Designing a minibinder against a Hepatospora eriocheir trafficking protein

The surface this binder covers is a helical stretch of the target, lined with leucines, isoleucines and serines, together with neighbouring strands and loops. The target is a trafficking protein particle complex subunit from Hepatospora eriocheir, possibly just one domain of it, and the binder is a 94-residue minibinder with three helices. All structures and binding effects here are computed estimates, untested by experiment.

Target sequence: MKSEIKEFYIVNESGNLIYSKTNKNLSKNDECILASSLTSLYEIAKEVLNSNNNSLFICMKENEISIYRTLTNLTFIFLAEGRVSENYFGKIYKKFSMCVLSNPFYNTNMTCDDFY

Starting binder: GKRRKENRKLRKLARRLKRRLRKAGYDKYSSNKFQILFDALDYIGNNPPEVKGESDDDDDDDDDDEEIDKLAKKFFDRLEARKKEAEEEEEEEN

Every mutation is in the binder, and target residues are identified as such. Each design is built on and compared with the baseline, the best design up to that point.

Q: What does Phe75→Leu do in the third helix?

A: It underperforms in silico, so phenylalanine stays. The ring lies across target Ser37, Ser40, Leu41 and Ile44, whereas leucine reaches only Ser40 and Ile44. The smaller side chain probably covers this patch less fully.

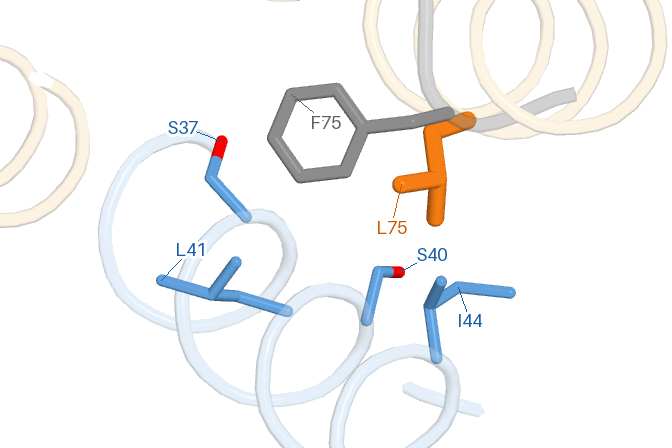
Phe75→Leu beside target Ser37, Ser40, Leu41 and Ile44, with the old side chain gray, the new one orange and target residues blue. Dashes in these pictures mark polar contacts in a single prediction; the description keeps to bonds found in a majority of the models.

Q: How does Glu6→Met fare in the first helix?

A: It matches the baseline in silico and is not kept. Both side chains rest against target Leu49, and a greasier one brings no apparent benefit. New contacts elsewhere, including binder Ile44 with target Ile58, leave the result level.

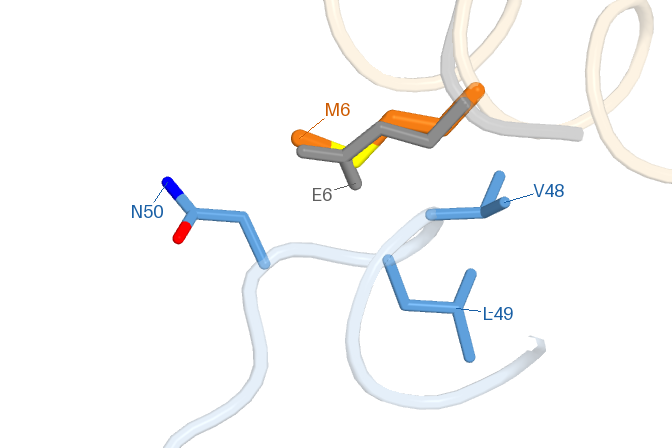
Glu6→Met near target Val48, Leu49 and Asn50.

Q: What happens when Lys33→Tyr accompanies Phe75→Leu?

A: The design underperforms badly in silico. Lys33, in a loop, normally touches target Leu26 and forms a salt bridge with target Asp30, which neutral tyrosine cannot do. The variant has no reliable modelled placement, so its contacts cannot be read.

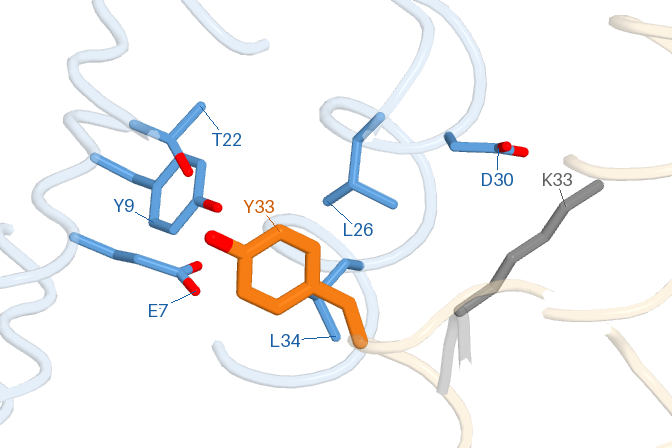
Lys33→Tyr, overlaid on the earlier pose, with target residues including Leu26, Asp30 and Leu34.

Q: And Phe75→Leu with Arg82→Lys?

A: This pair underperforms in silico, again with an uncertain binding position. Arg82 in the third helix lies against target Ile33 in the baseline. Since Phe75→Leu is unfavourable alone, the lysine need not be responsible.

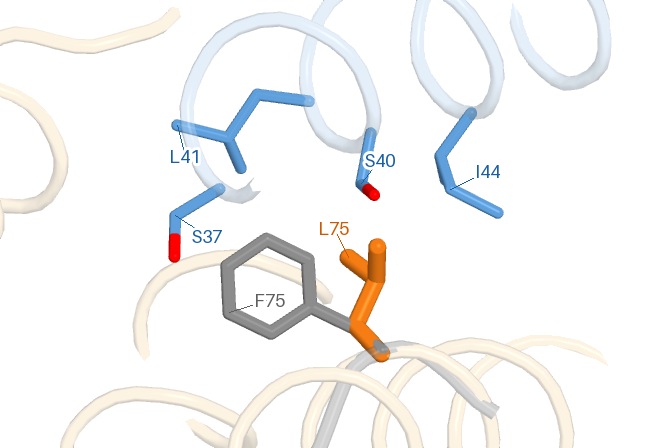
Phe75→Leu with target Ser37, Ser40, Leu41 and Ile44.

Q: What comes of Tyr43→Ala in the second helix?

A: It outperforms in silico and becomes the baseline. Tyrosine spans target Ile58, Cys59 and Met60, while alanine retains only Met60. Binder Ile44 now reaches target Ile58, and Lys33 leaves target Leu26. Removing the bulky ring may let the helix settle more comfortably against the target's strand, though the contacts alone do not establish this.

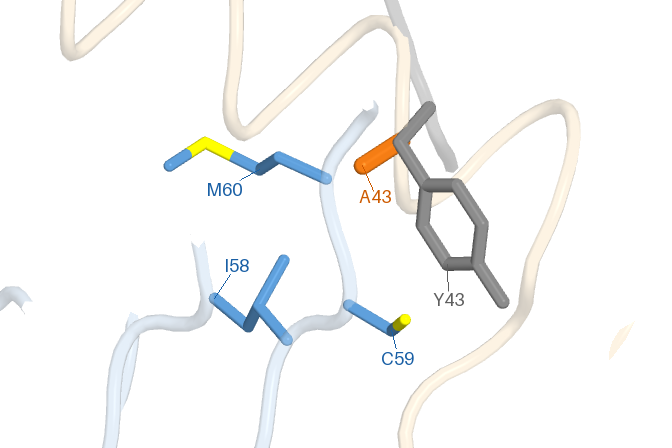
Tyr43→Ala beside target Ile58, Cys59 and Met60.

Q: How does Ile68→Phe compare?

A: It underperforms in silico and is dropped. Either residue at this third-helix position only grazes target Val48, so the contacts do not explain the loss. The ring might fit poorly within the binder itself.

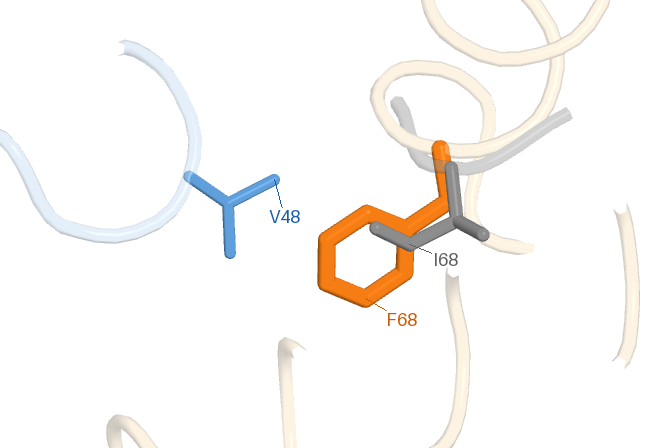
Ile68→Phe near target Val48.

Q: What about Glu6→Arg together with Lys74→Arg?

A: The pair outperforms in silico, and both mutations enter the baseline. Arg6 keeps the contact with target Leu49. In the third helix, Lys74 only brushes target Glu47, but arginine, with its longer reach and broad charged tip, forms a salt bridge to it. That is a plausible source of the gain, although neither mutation is tested alone.

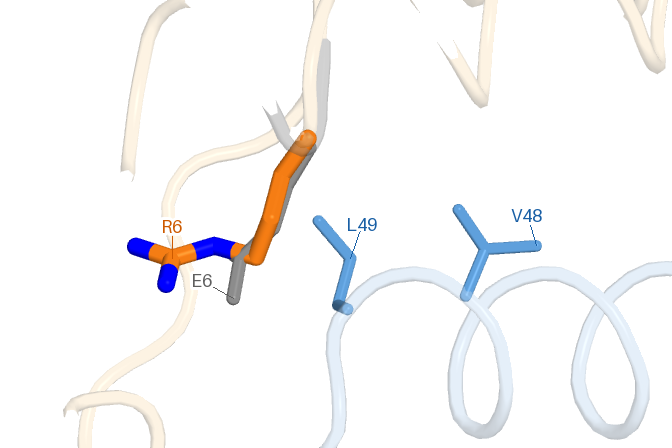
Glu6→Arg beside target Val48 and Leu49.

Q: What is the effect of Lys33→Tyr plus Ser55→Leu?

A: In silico it underperforms, and neither is retained. Tyrosine touches target Asp30, Ile33 and Leu34 but gives up the salt bridge, while binder Ile36 loses target Ile65 and Leu79. Loop residue Ser55 skims target Leu49 and Asn50, and leucine finds no lasting partner. Either mutation could contribute.

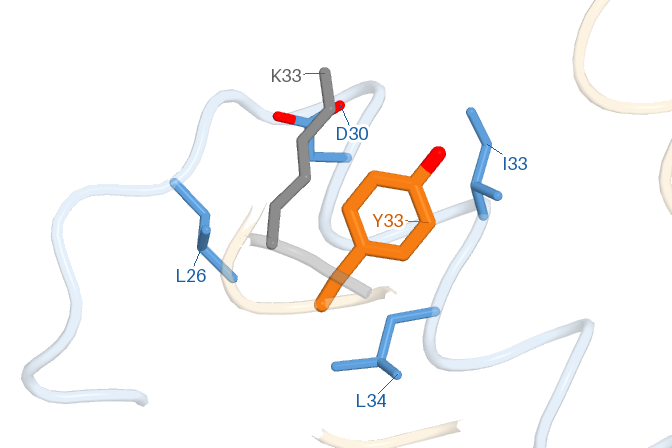
Lys33→Tyr with target Leu26, Asp30, Ile33 and Leu34.

Q: What does Val51→Asp do in the long loop?

A: It performs on a par with the baseline in silico, so valine remains. Valine touches target Leu49 and Ser51, whereas aspartate makes no persistent contact. Binder Arg6 gains a hydrogen bond to the backbone of target Leu49, which might compensate.

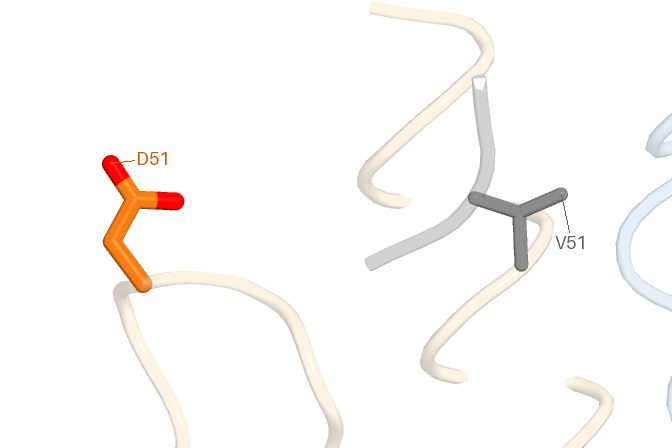
Val51→Asp, with the old binder overlaid on the new pose and no target residue close enough to draw.

Q: And Val51→Asp combined with Asp58→Ser?

A: Again the design is level in silico and is set aside. This time Asp51 touches target Leu49, forms a salt bridge with target Lys46 and hydrogen bonds to target Ser51 and Asn53. Binder position 58 stays free of the target with either residue. Such different arrangements with similar outcomes suggest a mobile loop that contributes little.

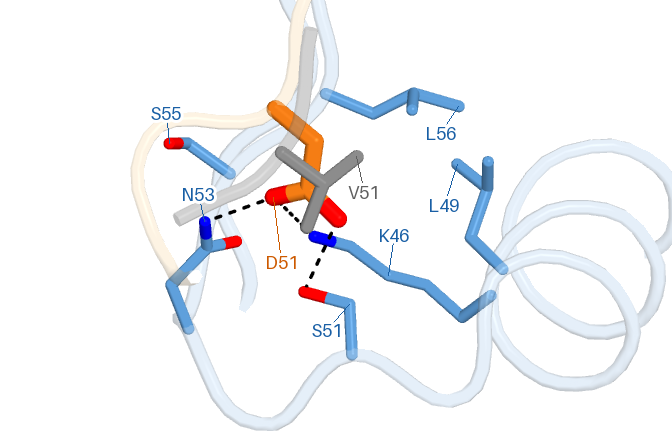
Val51→Asp among target residues including Lys46, Leu49, Ser51 and Asn53.

Q: How do Lys33→Tyr and Arg78→His fare together?

A: They underperform by a wide margin in silico. Tyrosine lies against target Leu26, Asp30 and Leu34 without the salt bridge, and binder Ile36 again loses target Ile65 and Leu79. In the third helix, Arg78 pairs with target Glu43, but the shorter, mostly neutral histidine only grazes target Ser36 and Ser40. Losing both charge pairs may explain the size of the drop.

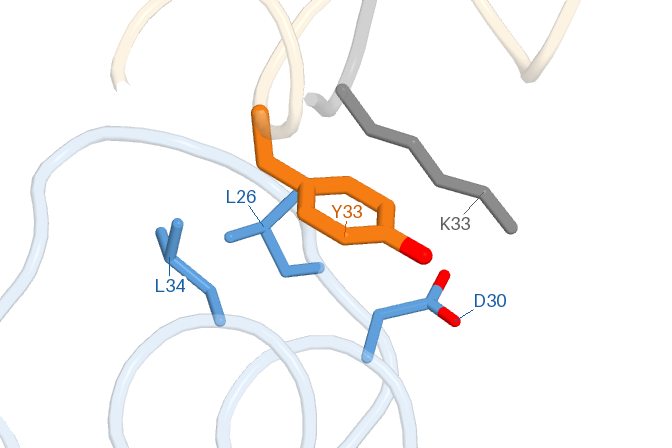
Lys33→Tyr beside target Leu26, Asp30 and Leu34.

Q: What follows from Asp39→Glu with Pro48→Lys?

A: The in silico result is essentially unchanged, and the baseline stands. Either acid at second-helix position 39 just brushes target Met60, and loop position 48 has no consistent partner. Binder Ile36 loses target Leu34, and binder Pro49 and Val51 lose target Leu56 and Leu49 respectively, without evident cost.

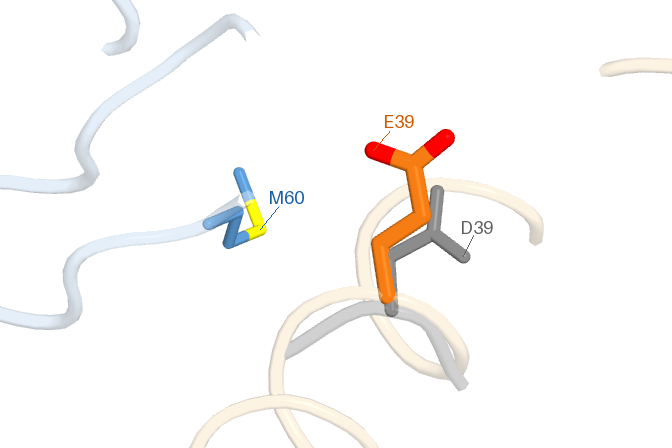
Asp39→Glu near target Met60.

Q: What about Lys33→Tyr alongside Leu71→Lys?

A: This combination underperforms in silico and is discarded. Lys71 in the third helix keeps leucine's contact with target Ile44, adds target Val48 and forms a salt bridge with target Glu47. Tyr33 touches target Asp30 and Leu34, but its salt bridge is gone and binder Ile36 once more loses target Ile65 and Leu79. That recurring pattern points toward the tyrosine, without isolating it.

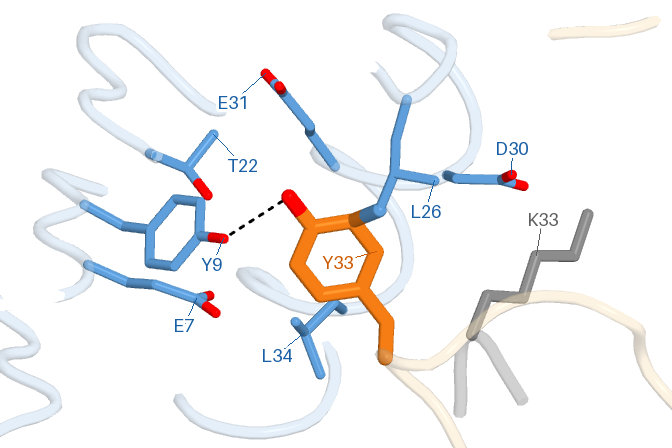
Lys33→Tyr with target residues including Leu26, Asp30 and Leu34.

Q: How does Val51→Leu with Arg78→Tyr perform?

A: It underperforms sharply in silico. Leu51 keeps target Leu49 and trades target Ser51 for Leu56. Tyr78 rests on target Ser36 and Ser40 in place of the salt bridge to target Glu43. Since position 51 tolerates aspartate, the missing arginine is the likelier cause.

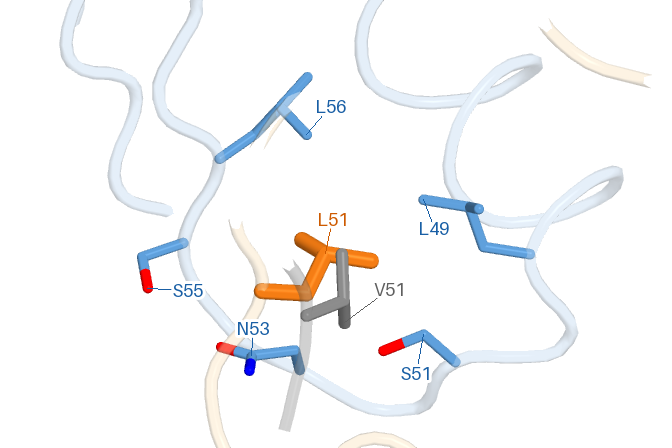
Val51→Leu near target residues including Leu49, Ser51 and Leu56.

Q: What does Ile44→Val do in the second helix?

A: It ties with the baseline in silico, and isoleucine stays. The shorter valine keeps target Ile58 but no longer reaches target Leu41, suggesting that this particular contact is dispensable.

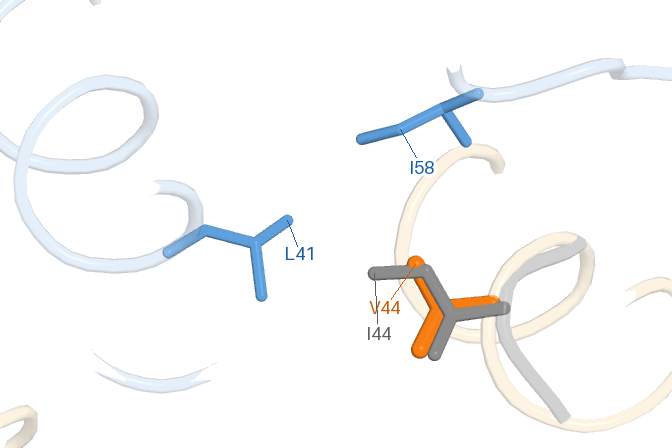
Binder Ile44→Val beside target Leu41 and Ile58.

Q: And Ala40→Pro in the same helix?

A: It underperforms severely in silico, with no dependable modelled arrangement. Alanine sits against target Ile58. Proline lacks the backbone hydrogen that a helix needs and may distort this part of the binding face.

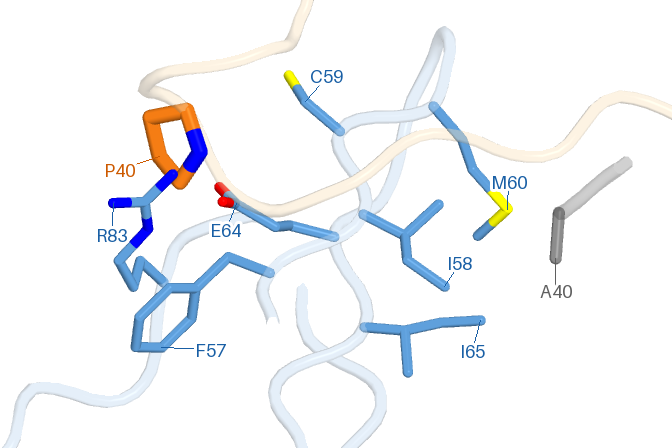
Ala40→Pro, overlaid on the earlier pose, with target residues including Ile58, Met60 and Ile65.

Q: What happens with Ala40→Ile and Arg74→Leu?

A: The pair underperforms heavily in silico. Isoleucine adds target Leu41 and Ile65 to the Ile58 contact, but may crowd a space suited to alanine. Leu74 loses the salt bridge to target Glu47 and has no stable partner, while binder Val51 leaves target Leu49. The effects of the two mutations cannot be separated.

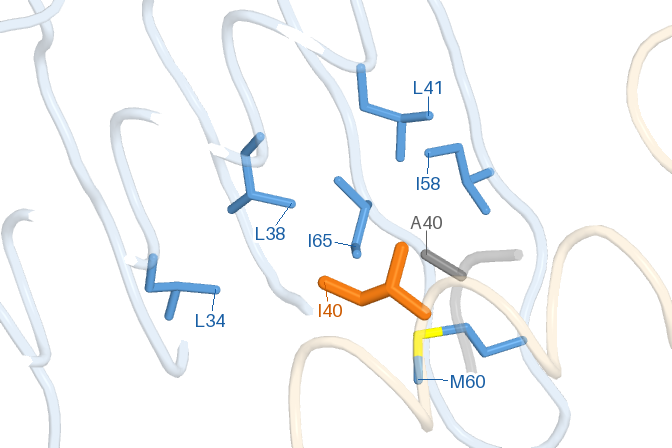
Ala40→Ile among target residues including Leu41, Ile58 and Ile65.

Q: How does Phe75→Leu fare on the current baseline?

A: Here it underperforms by a large margin in silico. Leucine reaches target Ser40, Leu41 and Ile44 but misses Ser37, as it does in the starting background. Binder Lys9 loses target Val48, while Arg6 gains target Asn50. The broad, flat ring again seems to suit this patch better.

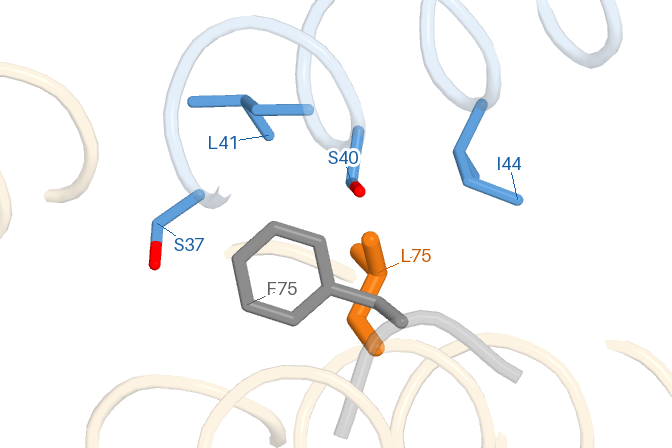
Phe75→Leu against target Ser37, Ser40, Leu41 and Ile44.

The best design overall carries Glu6→Arg, Tyr43→Ala and Lys74→Arg. It far outperforms the starting binder in silico, and its interface is predicted with confidence.

Final binder: GKRRKRNRKLRKLARRLKRRLRKAGYDKYSSNKFQILFDALDAIGNNPPEVKGESDDDDDDDDDDEEIDKLAKRFFDRLEARKKEAEEEEEEEN

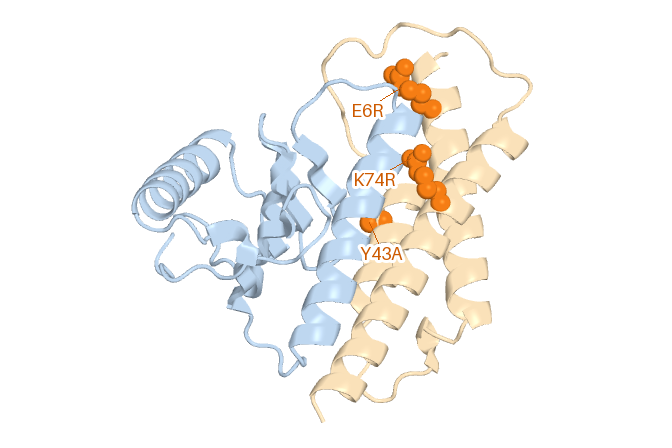
The final complex, with the target pale blue, the binder pale orange and side chains that differ from the start as orange spheres.

For this target, the predictions favor a hydrophobic centre bordered by positive charges. Binder Phe75 covers target Ser37, Ser40, Leu41 and Ile44, and should keep its ring. Binder Leu10, Leu13 and Leu71 lie along the same target helix, while Ile36 meets target Leu34, Ile65 and Leu79, although these roles rest mainly on modelled contacts. Facing target Ile58 and Met60, alanine is favored at binder positions 40 and 43, and either isoleucine or valine serves at 44.

Around that centre, the predictions favor binder Lys33, Arg74 and Arg78, paired with target Asp30, Glu47 and Glu43 respectively, though the evidence comes from combined mutations. The long loop appears tolerant at positions 48, 51 and 58. They argue against replacing those salt bridges with neutral side chains, and against leucine at 75, proline at 40, tyrosine at 43 and phenylalanine at 68. Touching more of the target does not by itself improve predicted binding.